Mutating an antibody Fv against a hemerythrin domain-containing protein

Target, from an Elusimicrobiota bacterium: MSTATEQLLKDHKMVRKILEGFRTDNPRFPEILKTLQRVVLGHAWFEDEFLLPALKARPLIFKPFWVEISQEHEDIAALLALLRKTKLQERNPVEARVLTLRSLLDTHFAKEEDALFPLAEKVISEEGLTRMAVAMERRKNEVREVSKT

Starting Fv: VH: EVQLLESGGGVVQPGGSLRLSCAASGFAINRSRMNWVRQAPGRGLEWVSAISSSGTSTYYADSVKGRFTISRDNSKNTLYLQMNSLRAEDTAVYYCAKHDFIIGDDVFVESILYWGQGTLVTVSS VL: DIVMTQSPLSLPVTPGEPASISCRSSQSLLNDGGYSALDWYLQKPGQSPQLLIYLVSNRFSGVPDRFSGSGSGTDFTLKISRVEAEDVGVYYCMQNSDFTLTFGQGTRLEIK

Structure prediction before any mutation:
Amino acid sequence: MSTATEQLLKDHKMVRKILEGFRTDNPRFPEILKTLQRVVLGHAWFEDEFLLPALKARPLIFKPFWVEISQEHEDIAALLALLRKTKLQERNPVEARVLTLRSLLDTHFAKEEDALFPLAEKVISEEGLTRMAVAMERRKNEVREVSKT
Amino acid sequence: EVQLLESGGGVVQPGGSLRLSCAASGFAINRSRMNWVRQAPGRGLEWVSAISSSGTSTYYADSVKGRFTISRDNSKNTLYLQMNSLRAEDTAVYYCAKHDFIIGDDVFVESILYWGQGTLVTVSS
Amino acid sequence: DIVMTQSPLSLPVTPGEPASISCRSSQSLLNDGGYSALDWYLQKPGQSPQLLIYLVSNRFSGVPDRFSGSGSGTDFTLKISRVEAEDVGVYYCMQNSDFTLTFGQGTRLEIK
Repeated sequence: MSTATEQLLKDHKMVRKILEGFRTDNPRFPEILKTLQRVVLGHAWFEDEFLLPALKARPLIFKPFWVEISQEHEDIAALLALLRKTKLQERNPVEARVLTLRSLLDTHFAKEEDALFPLAEKVISEEGLTRMAVAMERRKNEVREVSKT
Repeated sequence: EVQLLESGGGVVQPGGSLRLSCAASGFAINRSRMNWVRQAPGRGLEWVSAISSSGTSTYYADSVKGRFTISRDNSKNTLYLQMNSLRAEDTAVYYCAKHDFIIGDDVFVESILYWGQGTLVTVSS
Repeated sequence: DIVMTQSPLSLPVTPGEPASISCRSSQSLLNDGGYSALDWYLQKPGQSPQLLIYLVSNRFSGVPDRFSGSGSGTDFTLKISRVEAEDVGVYYCMQNSDFTLTFGQGTRLEIK
């Protein structure tokens, strides 16, 4: 049974793979952008709703670290939304925003892999992380069922 | 091994400008919170500015807000401090400093752990 | 910005005797978990600063056990149970509780 941090790391690998095709000269760019937005925002939401609250309940957590992680989730969401509204014929703005998004995702994922996930694995038991993974999957299924209705 | 090497210090007149550089090695600069800290000759330490690891958040001491700008170039692994409208009280050795994590049994903090050698900025007529 | 005030600013000490340095913040450093983000640094002559104590009372790796920290909220103390010659330098408290950081003025410890 995968732990929450193992599942979140798999999301990072999936996003990195999606980014290989995320270029303005790709005819599938609009479809890739839609997929990227869904996967990235879902990943960030699960961190904000499950992982971060569990860690914040423990003392001795550096305040700027948490605030910056959450702000980065908001910045990523805003940039993705901006890209979804940008006309593809506005090439210079689209290219600049793609480069910014790549840089932001790279540094954000690195912070999570280098610090957030190792911290979680140290202070939350393997059983706790496994229960969290089950809760994340249940929530994914609930969101999926609502979108069908 | 983490190493930080500051450069760009020198003598400048009041109202002038300088840009300091900090060449980082042993880590990727976009993976750490980076800081500038200064120390006037014979005086204490004063934190000046910080940039988050993502580069999207910058912070400044009140004494330098509006005059100094922290930035970085990830492709050169280099931190910068653009100092404008320099004053005599800005005369100091400027250190580049790196935050890192301290992970104990039941503690997790991020504190300044690595410092460069410093570069001297002198503001005089 | 949070102001950090140290006392004394100069601390001559006879070797083997204790030393105590006080640090006061202009506002509480307590976080939601009841911990205060207060670090202590030592700058030895001709060197860059080095971390001694983090989170009020935790000794950093390699710091001798004669160093101890205490306090909470706005009032903090660094103690050296028996001062040695290698302890000379300037001691700084630093608040690490917010996005901006601030150092105290420093306490110069000297051997009498």

The site is mostly helical. It includes a hydrophobic stretch at target P59 to F65, nonpolar A115, P118 and L119, and a polar face carrying E68, Q71, E72, D75, K111 and D114. Numbering runs sequentially along each chain, and antibody residues are marked heavy or light. All structures and binding changes are computational predictions, not measurements. Each variant is built on and compared with the baseline, the best design so far.

1. Mutation: light F99Y. Predicted binding is much weaker than the baseline. In CDR-L3, light F99 lies against target K63, P64 and V67, whereas the tyrosine variant cannot be placed reliably. This largely nonpolar patch may have no room or partner for a hydroxyl.

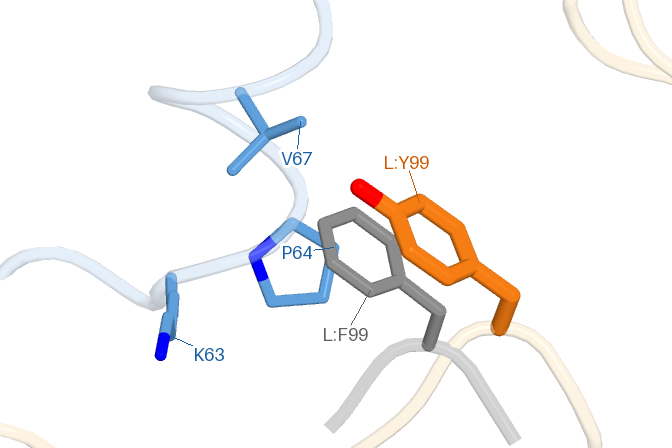
Light F99Y beside target K63, P64 and V67, with the old side chain gray, the new one orange and target residues blue. Throughout, dashed lines are the polar contacts of just the one model drawn; the discussion ignores those that don't recur across predictions.

2. Together, heavy R33N and light G33W are predicted to hurt binding. Heavy R33 forms a salt bridge with target E68, and light G33 grazes target P59. The variant's binding geometry is uncertain. Either the missing charge or the added bulk could be responsible.

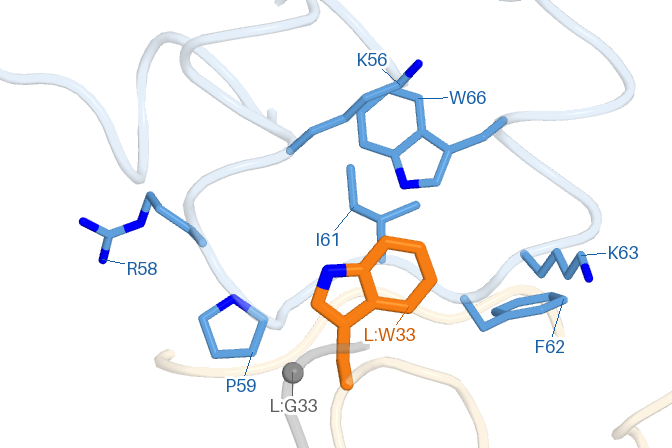
Light G33W with target residues including R58, P59, I61 and F62.

3. Heavy S57R is a predicted upgrade to binding. The CDR-H2 serine has no stable contact, but arginine reaches target Q71, packing and hydrogen bonding there, and forms a salt bridge with D75. These gains apparently outweigh some lost packing on target F62 and F65. The mutation joins the baseline.

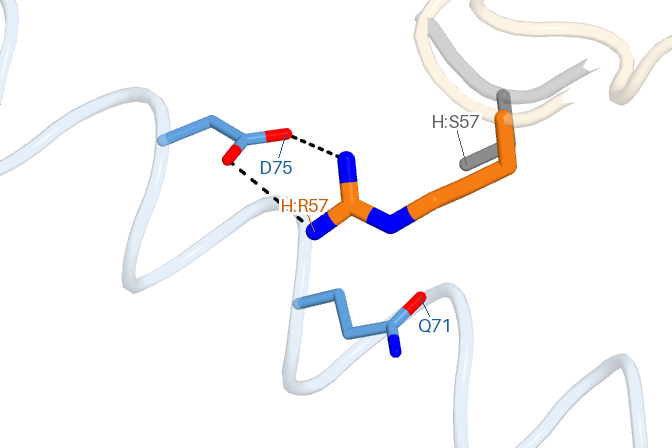
Heavy S57R with target Q71 and D75.

4. Next is heavy S52H with heavy F108Y, predicted to reduce binding sharply. Histidine keeps serine's contact with target E68, adds a hydrogen bond to it and touches E72. Tyrosine, like phenylalanine, rests on target L119. However, heavy S54 loses its hold on target E72, and heavy E110 ends up near the like-charged E68. These costs may dominate, though neither mutation can be singled out.

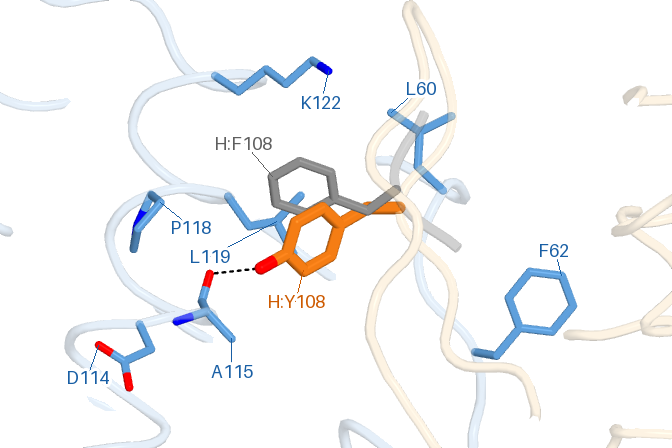
Heavy F108Y among target L60, F62, A115, P118 and L119.

5. Mutations: heavy S52I and heavy F101Y. Predicted binding improves. Isoleucine still meets target E68, perhaps covering more of its aliphatic stem, and the CDR-H3 ring stays on target F65 and A115. Heavy N30 gains hydrogen bonds to target D106 and T107, while heavy S54 lets go of target E72. Both mutations enter the baseline, with the credit undivided.

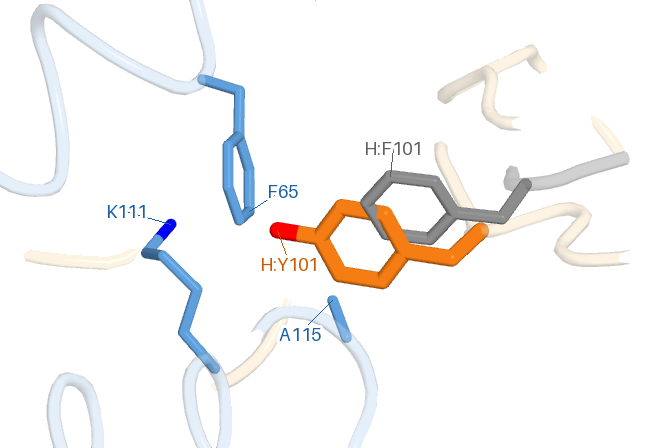
Heavy F101Y with target F65, K111 and A115.

6. The combination of heavy Y101E and light A37G is expected to hurt binding badly. Heavy Y101 covers target F65 and A115, and light A37 touches target F62. The variant has no dependable docked position, plausibly because it puts a charge on one hydrophobic patch and strips a methyl group from another.

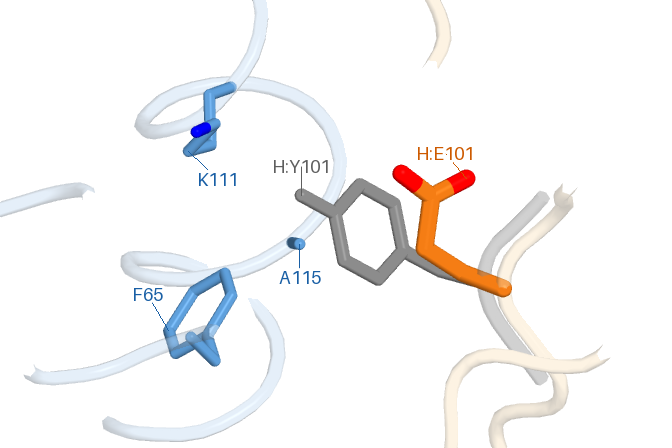
Heavy Y101E with target F65, K111 and A115.

7. Heavy S53W is a large predicted downgrade. Serine's hydrogen bond to target K111 gives way to tryptophan packing against A110, K111 and D114. Heavy N30 also loses its hydrogen bonds to target D106 and T107. The large ring may displace the neighbouring loop, so extra contact need not mean a better fit.

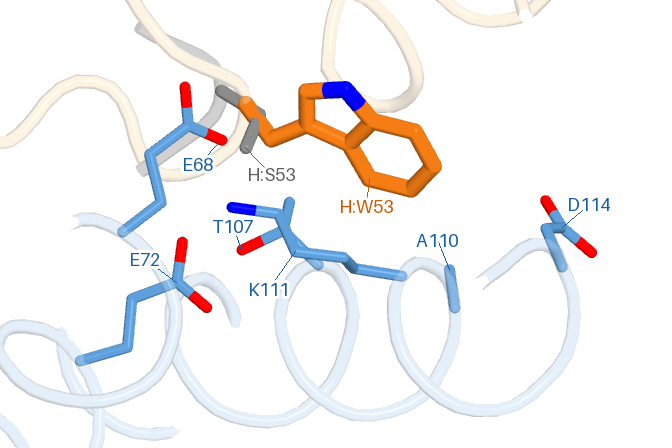
Heavy S53W with target residues including A110, K111 and D114.

8. For heavy R33A, the prediction is greatly reduced binding. Alanine cannot replace the salt bridge to target E68 and makes no lasting contact. Heavy N30 trades its hydrogen bonds for packing, and a new salt bridge from heavy R31 to target D114 does not compensate. Arginine's reach and charge both seem useful here.

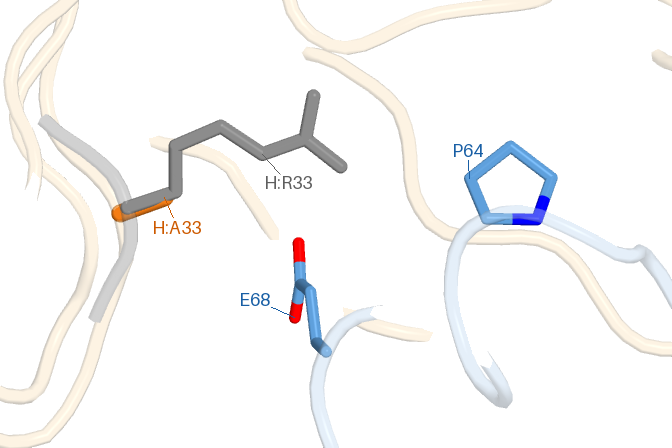
Heavy R33A with target P64 and E68.

9. Mutations: heavy S53R and light Y35F. Predicted binding is much weaker. Arginine pairs with target E68, but sits near the positive K111, to which serine had hydrogen bonded. Light F35 keeps target L60 while losing tyrosine's contacts with P59 and F62. Either change could be costly, though the result fits a preference for a small residue at heavy 53.

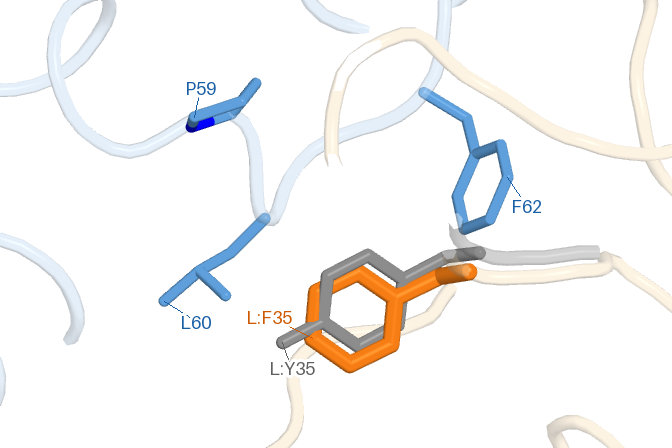
Light Y35F with target P59, L60 and F62.

10. Heavy G104D with heavy D106S is predicted to be about neutral for binding. Heavy 104 only skims target K122 before and after. Heavy 106 gives up a salt bridge to target R58 and just brushes L60. The bridge from heavy R33 to target E68 also disappears, so the contacts do not explain the lack of a penalty. The baseline stays.

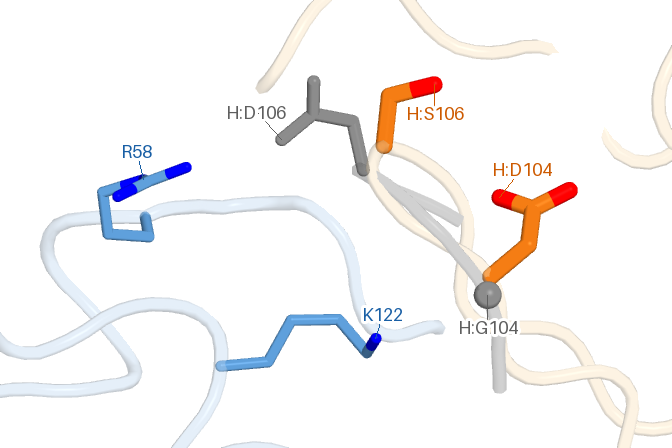
Heavy D106S and G104D with target R58 and K122.

11. Heavy R57K with heavy Y101F is a predicted downgrade. Lysine still leans on target Q71 but lacks arginine's hydrogen bond, while phenylalanine keeps the packing on target F65 and A115. Heavy R33 also loses its salt bridge. Positive charge alone may be insufficient at heavy 57, but the missing hydroxyl at heavy 101 could matter too.

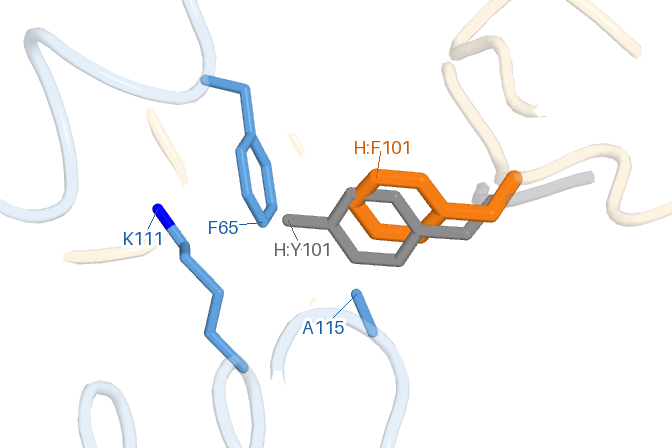
Heavy Y101F with target F65, K111 and A115.

12. Heavy N30S with heavy F108D is predicted to reduce binding severely. Heavy N30 hydrogen bonds to target D106 and T107, and heavy F108 nestles among target L60, I61, F65, A115 and L119. No trustworthy complex emerges for the variant. A carboxylate in that hydrophobic pocket is the likelier cause, although it is not tested alone.

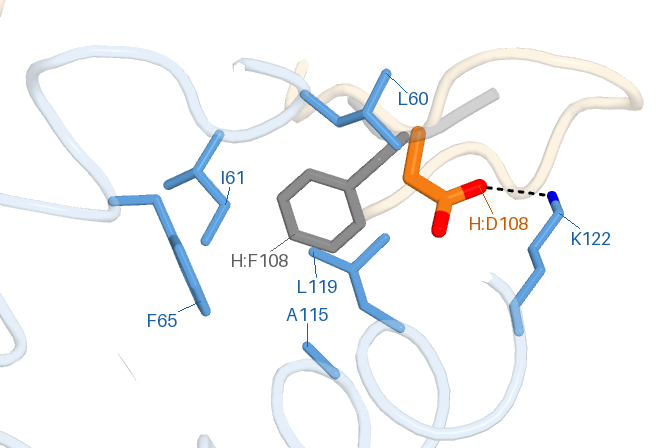
Heavy F108D among target L60, I61, F65, A115 and L119.

13. Mutation: light L29F. Predicted binding is far weaker. Leucine makes only glancing contact with target F62, and phenylalanine has no consistent target partner. Heavy N30, R31 and R33 lose polar contacts. The ring may disturb CDR-L1 and shift the whole Fv, but local contacts do not explain so large an effect.

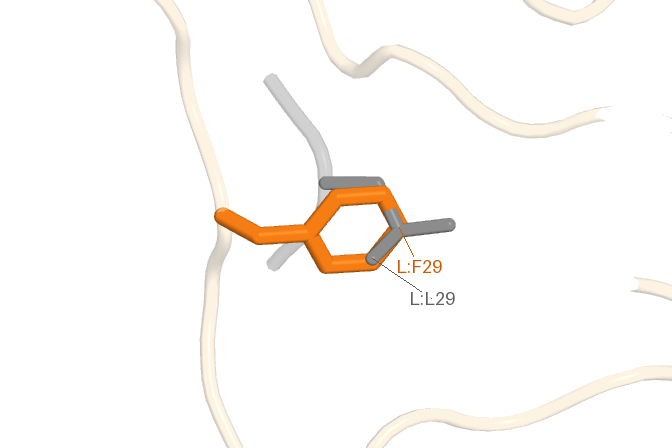
Light L29F, with no target residue near enough to draw.

14. The heavy D106Y change is roughly neutral for predicted binding. The salt bridge to target R58 is replaced by a faint touch on L60. As in variant 10, that bridge seems dispensable, perhaps because it is exposed to water. The baseline is kept.

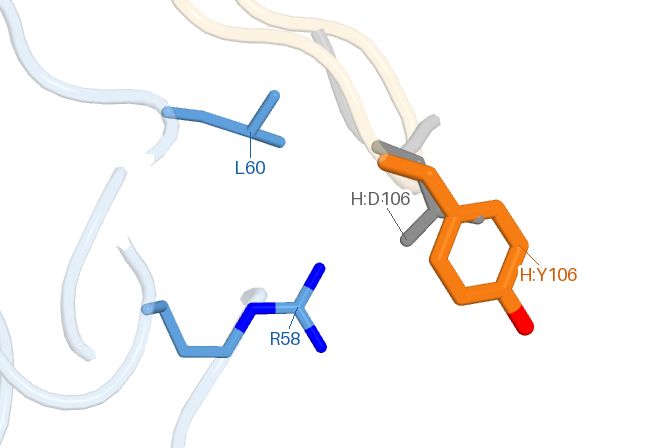
Heavy D106Y with target R58 and L60.

15. Light L55K is a downgrade in predicted binding. The CDR-L2 leucine presses against target F62, whereas lysine only grazes P59. Light N31 loses its hydrogen bond to the target P59 backbone. Heavy E110 and light Y35 gain contacts with target F62, but these apparently cannot replace leucine's hydrophobic cover.

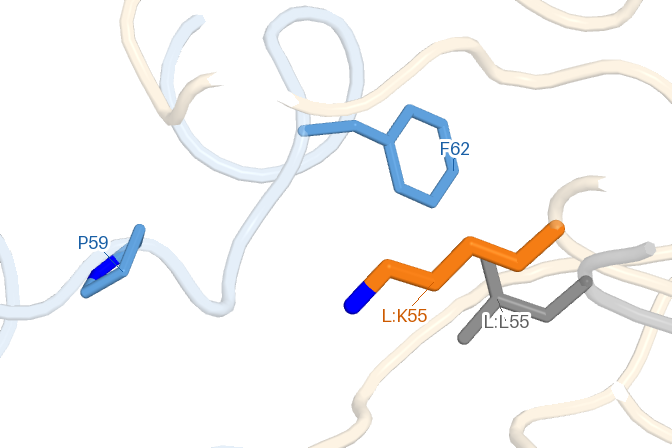
Light L55K with target P59 and F62.

16. With heavy S54D, predicted binding drops steeply. Serine sits loosely by target E72, L104 and T107. Aspartate contacts T107 but brings negative charge close to target E72 and D75, and heavy R33 loses its salt bridge. Repulsion from this acidic face is the likely cause.

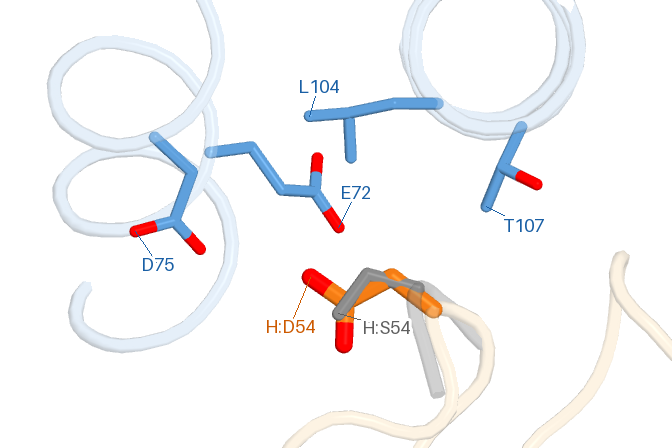
Heavy S54D with target E72, D75, L104 and T107.

17. Mutation: heavy H99Q. Predicted binding improves. Neither residue holds a contact with the target, so the effect is probably indirect, perhaps through the shape of CDR-H3. Heavy I103 gains packing on target L119, and heavy R31 a salt bridge to target D114, while heavy N30 exchanges its hydrogen bonds for packing on target T107. The mutation is carried forward.

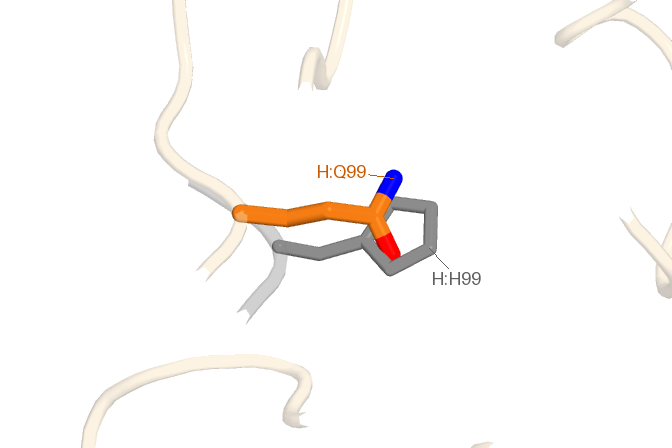
Heavy H99Q, with no target residue near enough to draw.

The best design overall carries heavy S52I, S57R, H99Q and F101Y, with the light chain unchanged. It is predicted to bind far better than the start, through a confidently modelled interface.

Final Fv: VH: EVQLLESGGGVVQPGGSLRLSCAASGFAINRSRMNWVRQAPGRGLEWVSAIISSGTRTYYADSVKGRFTISRDNSKNTLYLQMNSLRAEDTAVYYCAKQDYIIGDDVFVESILYWGQGTLVTVSS VL: DIVMTQSPLSLPVTPGEPASISCRSSQSLLNDGGYSALDWYLQKPGQSPQLLIYLVSNRFSGVPDRFSGSGSGTDFTLKISRVEAEDVGVYYCMQNSDFTLTFGQGTRLEIK

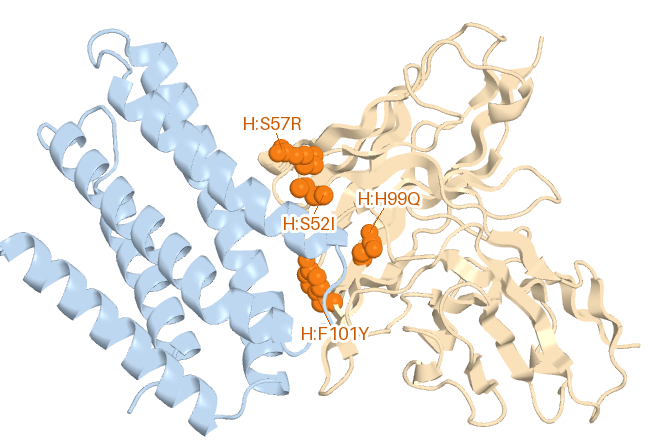
The final complex, with the target pale blue, the binder pale orange and the side chains that differ from the start as orange spheres.

The predictions favor hydrophobic cover for the target's nonpolar surface. Aromatic heavy Y101 and F108 meet target F65 and A115, with heavy I103 alongside on A115, P118 and L119. Light Y35, A37 and L55 surround target F62, while light F99, preferred to tyrosine, covers target K63, P64 and V67.

On the polar face, they favor arginines: heavy R33 for target E68, heavy R57 for target Q71 and D75, and heavy R31 for target D114. Between these, isoleucine is accommodated at heavy 52, and small, uncharged serines fare best of the residues tried at heavy 53 and 54. Glutamine is preferred to histidine at heavy 99, while heavy 106 tolerates change.

The predictions argue against charges on the hydrophobic patches, an acid near target E72 and D75, and added bulk at heavy 53 or light 29.